Client: My target is the bacterial chemotaxis protein CheW: MTQTTPTPPNAPGASPAASAAAPAHEDNLLQLVTFHIGDEEFGVDILSVQEIIRPMQITMVPHAANYIEGVINLRGKVIPVINMRTRFNLPPVERDSRTRIVVMEFNQKIVGFLVDGVSEVLRIPASTVEPAPPVVCGIGSEYIRGVGKLDDRLLILLDLDTLLSDTKAEVG

The starting minibinder has 63 residues: GIVRIYQENGYYVKIERDEDGYYIVYFGRAKNPKYPKDPKYYKEIRVEEEDVEIFIREMRRRQ

A model of the two together, with the target as the first chain:
Amino acid sequence: MTQTTPTPPNAPGASPAASAAAPAHEDNLLQLVTFHIGDEEFGVDILSVQEIIRPMQITMVPHAANYIEGVINLRGKVIPVINMRTRFNLPPVERDSRTRIVVMEFNQKIVGFLVDGVSEVLRIPASTVEPAPPVVCGIGSEYIRGVGKLDDRLLILLDLDTLLSDTKAEVG
Amino acid sequence: GIVRIYQENGYYVKIERDEDGYYIVYFGRAKNPKYPKDPKYYKEIRVEEEDVEIFIREMRRRQ
């Protein structure tokens, strides 16, 4: 039984005073950490983010895929660092004061994303996320969960499951 | 200790100073007192001082 209105499937737990025209699902917000890779802004679910750090010494890993920048030692954990420009076939740039490593945990794996800079944390309604166009910045649509429209910009939401499954980040 | 707390529509961002120029940013939802750390929304992220602004920018704009 839905809680007063035709709702998406199986919305549990009613508000305490449901009316005949109770509001739709206005509080299902995505919380995203956003960052830039080239001219585009990407987002990942905040629940996957552990830490944001300045680049530290990255140790090269022989024979790793070309998008593996190397590994870092983060408080005793060896974490592979993915160069997101290389992963998305963009030209490399020199690191600067905005360059960051976004340390992610997903499916019990910890990896770092080397990105041009971190922008902000945003909350957007899940209902406003649209399917990715067939081509987004030369990135295959299978790596894109969807596109969020903000007031003055477009946010590309990454599908971490697919991206990390296709990424050869194993070391050792 | 706690440096700043921002709240909007039951969501909160709490910022607490850690040692040596690091901060822990806490995200959560406090709409239901029985579940103050609802795992669907709760997260702690460690950042350096210069990146604290990243985590409050949206909420500051709405304040």
């Amino acid at each position: 039984m839905t809680q007063t209105t035709p709702t998406p499937p199986n919305a549990p737990g009613a508000s305490p005073a449901a009316s005949a025209a109770a509001p739709a699902h206005e509080d299902n917000l995505l919380q995203l950490v956003t960052f830039h890779i080239g001219d585009e802004e990407f987002g990942v679910d905040i629940l996957s983010v552990q830490e944001i750090i300045r680049p530290m010494q990255i140790t090269m890993v022989p024979h790793a895929a070309n998008y593996i920048e190397g590994v870092i030692n983060l408080r005793g954990k060896v974490i592979p660092v993915i160069n997101m420009r290389t992963r998305f076939n963009l030209p490399p740039v020199e690191r600067d004061s905005r360059t960051r490593i976004v340390v992610m945990e997903f499916n019990q794996k910890i990896v770092g994303f080397l990105v041009d800079g971190v922008s902000e944390v945003l909350r957007i309604p899940a209902s406003t996320v649209e399917p990715a166009p067939p081509v987004v910045c030369g990135i295959g649509s299978e790596y894109i969960r969807g596109v969020g429209k903000l007031d003055d910009r477009l946010l590309i939401l990454l599908d971490l499951d697919t991206l990390l499954s296709d990424t050869k980040a194993e070391v050792g | 200790g706690i440096v700043r707390i921002y709240q909007e529509n039951g969501y909160y961002v709490k910022i607490e100073r850690d040692e040596d120029g690091y901060y822990i940013v806490y995200f959560g939802r406090a709409k239901n007192p029985k579940y103050p750390k609802d795992p669907k929304y709760y997260k702690e992220i460690r950042v350096e001082e210069e990146d604290v602004e990243i985590f409050i920018r949206e909420m500051r704009r709405r304040q």

How does it sit?

Consultant: Every structure and binding effect discussed here is computed, not measured. The binder's fourth strand pairs with the target, its Arg46 making backbone hydrogen bonds to target Gln50 and Ile52. The binder's helix lies along target residues Val118 to Arg123. Binder Phe27, Ile45 and Phe55 cover a nonpolar patch formed by target Ile46, Val49, Ile52 and Val121, while acidic binder residues meet target Arg54, Arg100 and Arg123. This design is our first template, the best so far, on which a substitution is made.

Client: What does E50K do to the binder?

Consultant: Glu50, in the helix, forms salt bridges with target Arg54 and Arg100. Predicted affinity is lower with lysine. Both bridges disappear and a positive charge sits near Arg54, so repulsion probably adds to the lost attraction.

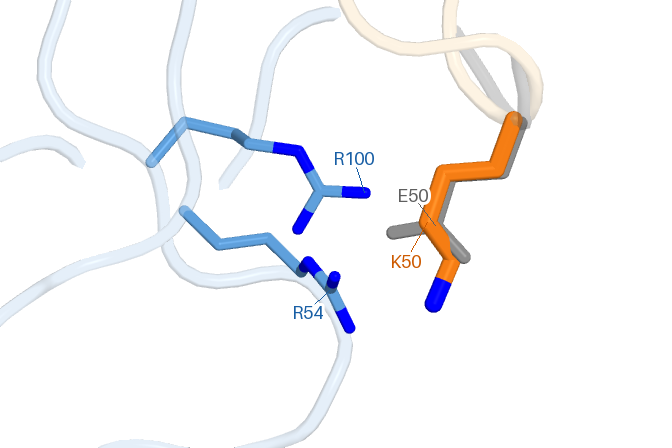
E50K, with the old side chain gray, the new one orange, and target Arg54 and Arg100 blue. These views use one predicted model apiece and draw its polar contacts as dashes; the text goes by what most predictions agree on, which may be fewer bonds.

Client: And E48Y?

Consultant: Glu48, on the fourth strand, rests against target Arg54, pairs with its charge and hydrogen-bonds to its backbone. The substitution is predicted to be harmless, though no gain, so the template stays. Tyrosine gives up those contacts and only grazes target Ile52 and Ile53, suggesting that the glutamate brings little net benefit.

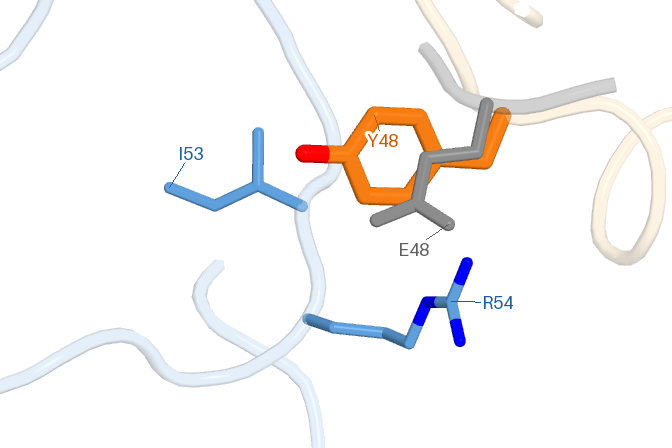
E48Y beside target Ile53 and Arg54.

Client: What about F55L, in the helix?

Consultant: Phe55 lies against target Ile52 and Val121. Predicted affinity is much higher, and this variant becomes the template. Leucine keeps the Val121 contact, while binder Val47 now reaches Ile52. A smaller nonpolar side chain may let strand and helix settle together more comfortably, though the contacts alone hardly explain so large a gain.

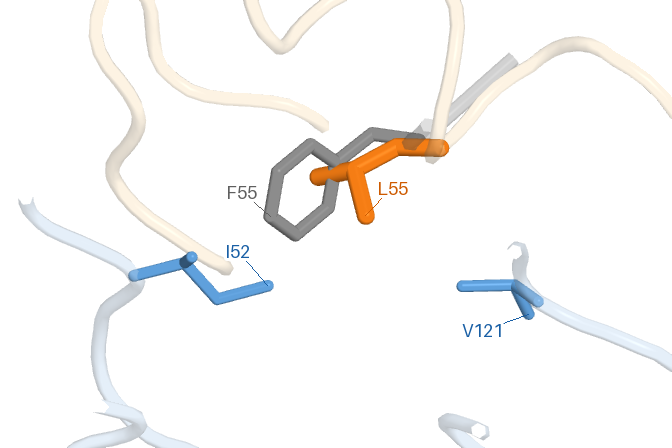
F55L with target Ile52 and Val121.

Client: With Leu55 carried forward, how does E8V fare?

Consultant: Glu8, on the first strand, makes a salt bridge to target Arg123. Predicted affinity is about the same, and valine is not kept. It only brushes Arg123, and the binder shifts. The bridge seems dispensable, perhaps because binder Glu58 pairs with the same arginine.

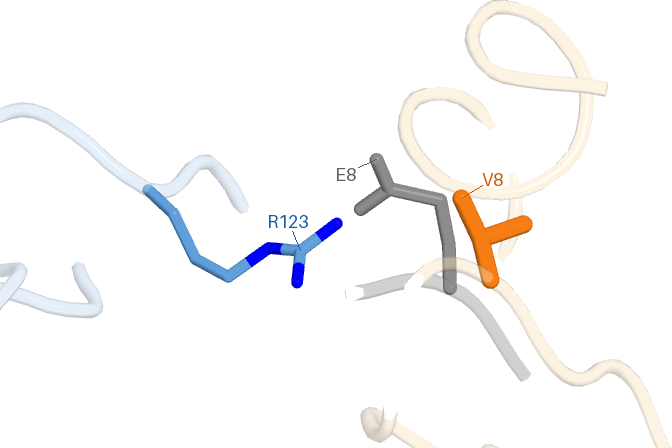
E8V near target Arg123.

Client: What happens with Q63F?

Consultant: Gln63 ends the binder chain and has no lasting contact with the target. The variant comes out behind in the prediction. Phenylalanine finds no partner either, but the binder moves and its Glu8 loses the bridge to target Arg123. Since E8V gives up that bridge without penalty, the cause is unclear.

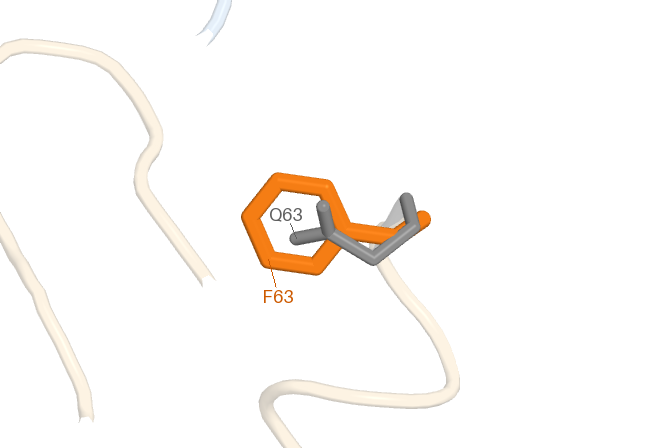
Q63F, with the old binder laid onto the new pose and no target residue close enough to draw.

Client: And P33D?

Consultant: Pro33 sits in a binder loop with no persistent target contact. The prediction is essentially level, so proline stays. Aspartate also has no partner. The pose shifts, and binder Tyr11 gains a hydrogen bond to the backbone of target Leu29 while some other polar contacts lapse, possibly an even trade.

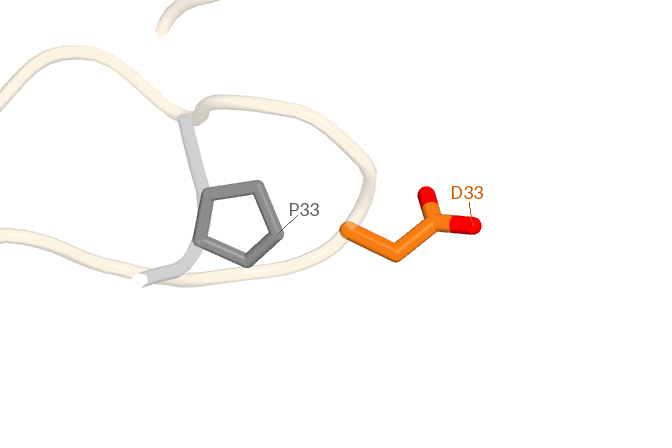
P33D, with the old binder overlaid on the new pose and no target residue within drawing range.

Client: What about its neighbour, with K34A?

Consultant: Lys34 likewise has no firm hold on the target. Trimming it is predicted to be harmless, and the template is unchanged. Alanine makes no stable contact, and binder Glu48 loses its hydrogen bond to the backbone of target Arg54, apparently at little cost.

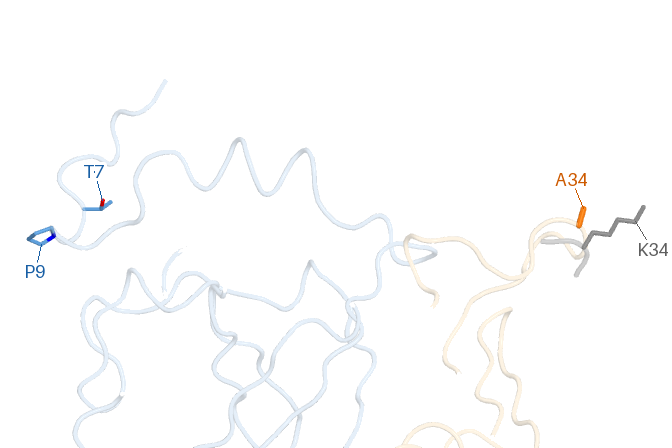
K34A with target Thr7 and Pro9.

Client: How does I5E turn out?

Consultant: Ile5, on the first strand, does not steadily engage the target. The modelled interface deteriorates. Glutamate stays unengaged too, but the binder repositions, gaining a backbone hydrogen bond to target Val121 and losing one to target Gln31. Isoleucine generally suits a strand better than glutamate does, so the cost may arise within the binder's own fold.

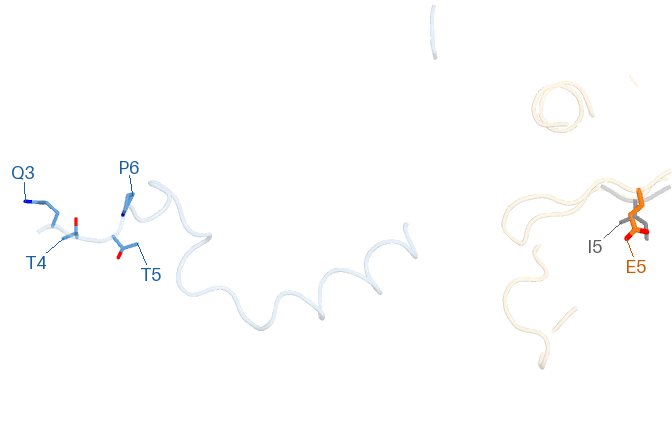
I5E with target Gln3, Thr4, Thr5 and Pro6.

Client: What does L55D do?

Consultant: Leu55 rests on target Val121. Predicted affinity is far lower, and no reliable bound arrangement emerges, so new contacts cannot be described. The likely problem is burying a charge against a nonpolar patch, where nothing replaces the water it sheds. Phenylalanine and leucine both avoid that penalty.

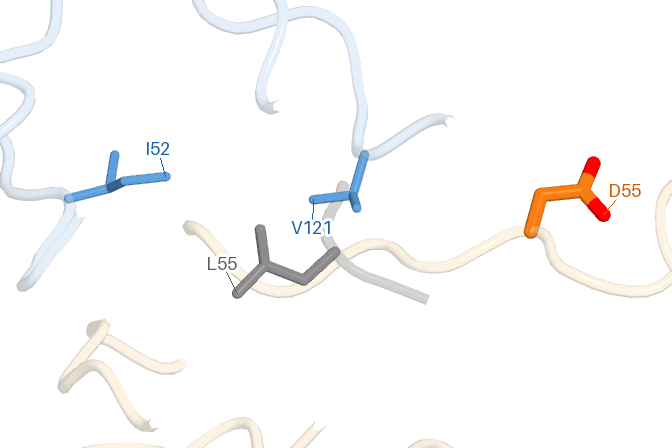
L55D laid onto the earlier design's pose, with target Ile52 and Val121.

Client: And N32I?

Consultant: Asn32 is a loop residue without a regular target partner. The substitution is predicted to be harmful. Isoleucine gains no contact, and the shifted binder loses hydrogen bonds to target Gln31 and Arg54. Asparagine can adopt turn conformations that are difficult for most residues, so loop shape may be involved.

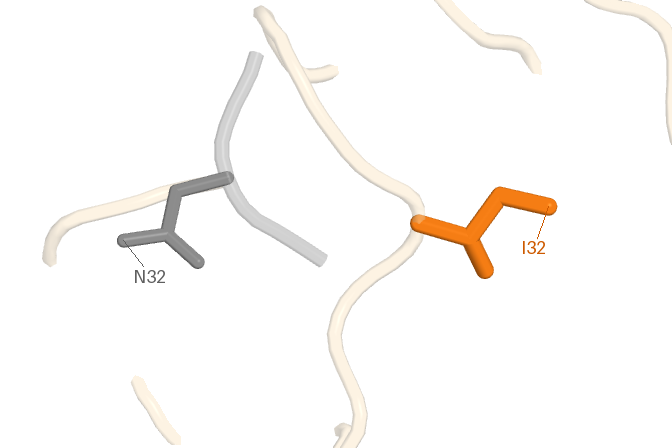
N32I, with the old binder superposed on the new pose and no target residue near enough to show.

Client: What about D51N, back in the helix?

Consultant: Asp51 lies against target Arg100 and forms a salt bridge with it. This variant comes out far behind in the prediction. Asparagine hydrogen-bonds to Arg100 and to the backbone of target Ile52, but the pose changes: binder Arg46 loses its backbone pairing with Ile52, and binder Val47 loses its contact there. The two side chains are nearly the same size, so the charge probably matters, perhaps by holding the adjoining strand in place.

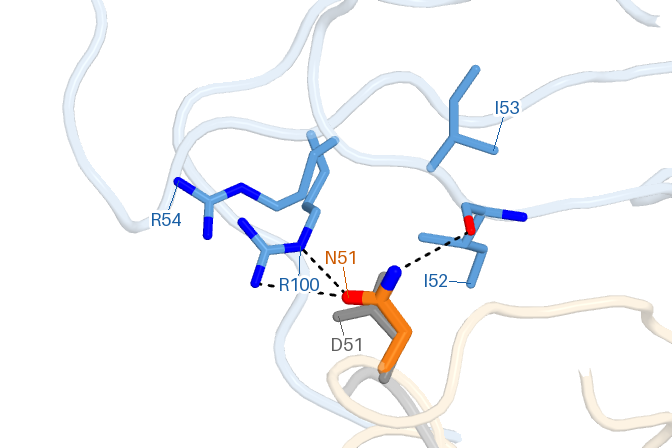
D51N, with the old binder laid onto the new pose, beside target Ile52, Ile53, Arg54 and Arg100.

Client: How does P36L compare with the template?

Consultant: Pro36, in a binder loop, touches target Pro9. Predicted affinity hardly changes, and leucine is not adopted. It keeps no steady contact, and the binder shifts, exchanging several contacts elsewhere. That touch near the start of the target chain appears to matter little.

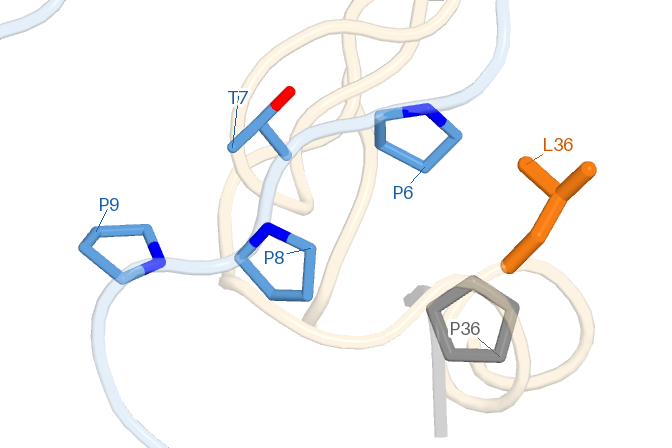
P36L with target Pro6, Thr7, Pro8 and Pro9.

Client: And Y42F?

Consultant: Tyr42, just before the fourth strand, skims target Leu47. The variant comes out about even in the prediction, so tyrosine remains. Phenylalanine sits more fully against Leu47, but the binder moves and loses hydrogen bonds to target Gln31 and Arg54. Any benefit from the added packing may be small or offset.

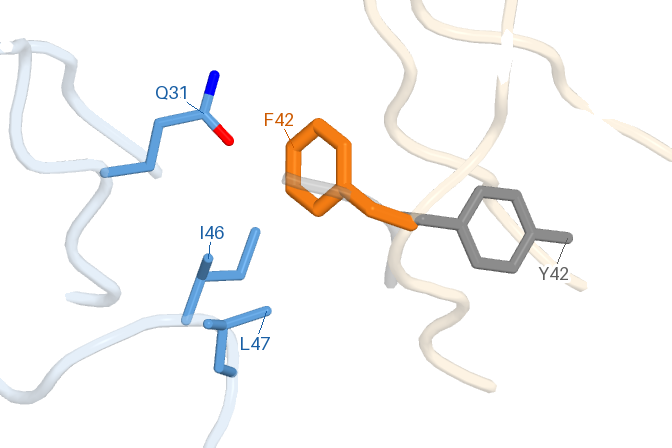
Y42F with target Gln31, Ile46 and Leu47.

Client: What happens with E48L?

Consultant: The template still has Glu48, with its salt bridge, hydrogen bond and packing at target Arg54. The modelled interface improves, and Leu48 joins Leu55 in the new template. Leucine lies against both Arg54 and target Arg100. In the adjusted pose, binder Tyr22 reaches target Ile53 and binder Asp51 reaches target Val118, although a few other contacts go. Arginine has a nonpolar stem beneath its charged tip, and leucine plausibly covers these stems, which tyrosine does not, while binder Glu50 and Asp51 satisfy the charges.

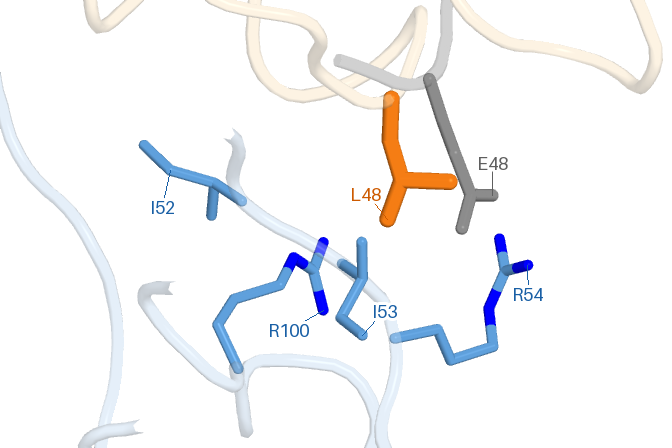
E48L with target Ile52, Ile53, Arg54 and Arg100.

Client: And L48D on that template?

Consultant: Leu48 leans on target Arg54 and Arg100. With aspartate, predicted affinity is lower. A salt bridge to Arg54 returns, but the packing against both arginines goes, as does the contact between binder Tyr22 and target Ile53. This supports the reading that nonpolar fit is worth more here than another charge pair.

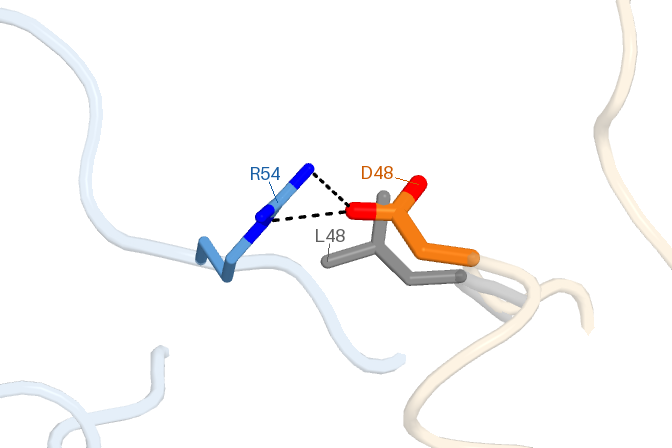
L48D near target Arg54, with the old binder laid onto the new pose.

Client: What does N32H do?

Consultant: Asn32 still has no lasting target contact. The variant comes out behind in the prediction. Histidine has none either, and the other contacts are unchanged, so they offer no explanation. With isoleucine also unfavorable, the loop itself may prefer asparagine.

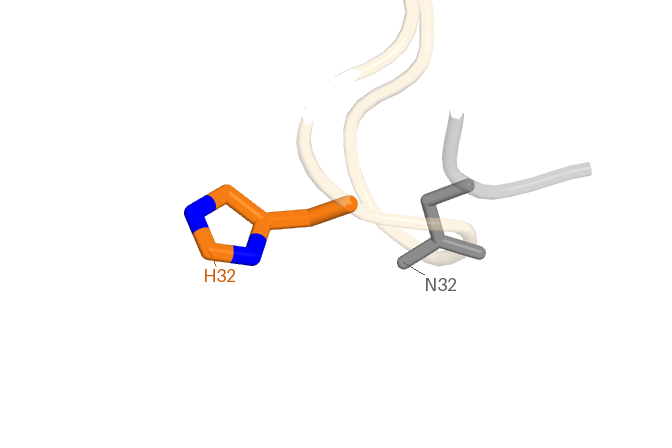
N32H, with no target residue close enough to draw.

Client: And M59Y?

Consultant: Met59, in the helix, makes only glancing contact with target Arg123. The substitution is predicted to be harmful. Tyrosine presses against target Val121 and Arg123, but binder Leu55 loses the contact it has in this template with target Ile52, and binder Glu58 loses a backbone hydrogen bond to target Glu120. The bulky ring may win its contacts by displacing its neighbours.

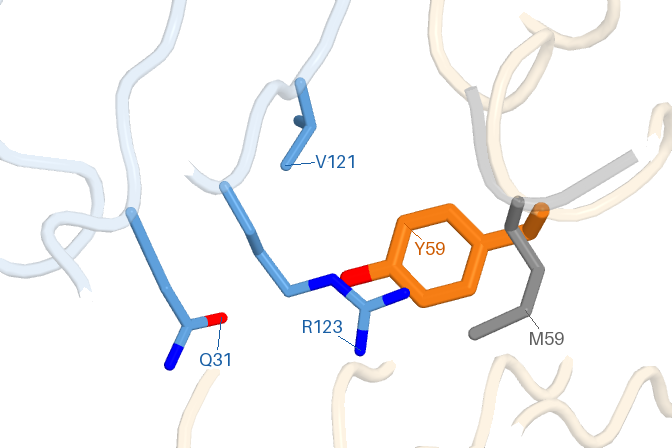
M59Y with target Gln31, Val121 and Arg123.

Client: Which design is best overall?

Consultant: The one carrying F55L and E48L, which has a confidently modelled interface and comes out far ahead of the start in the prediction: GIVRIYQENGYYVKIERDEDGYYIVYFGRAKNPKYPKDPKYYKEIRVLEEDVEILIREMRRRQ

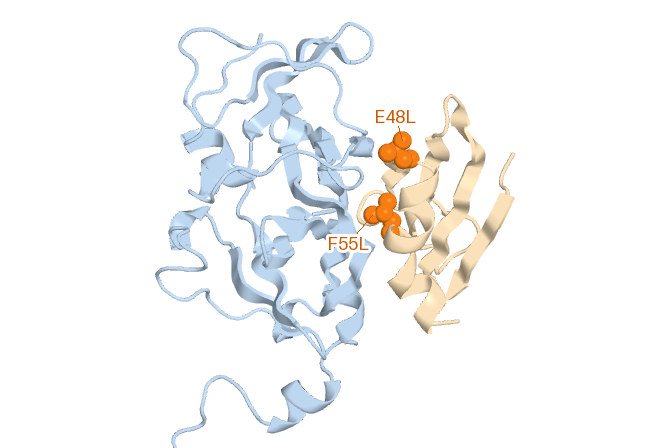
The final complex, with the target pale blue, the binder pale orange, and the changed side chains Leu48 and Leu55 as orange spheres.

Client: So what does CheW want from a binder?

Consultant: The predictions favor a strand paired with the backbone of target Gln50 and Ile52, next to nonpolar cover for target Ile46, Val49, Ile52 and Val121. Binder Phe27, Ile45, Val47 and Leu55 supply that cover, though only position 55 is probed directly. There, leucine does much better than either phenylalanine or aspartate.

Around target Arg54 and Arg100, they favor negative charges at binder positions 50 and especially 51, with leucine at 48. Salt bridges are evidently unequal, since those from binder Glu8 and Glu48 can go without a predicted cost.

On the binder, they argue against aspartate at 55, a positive charge at 50, a neutral amide at 51 and tyrosine at 59. They also favor leaving Ile5, Asn32 and Gln63 alone, because even residues with no steady target contact can affect predicted affinity.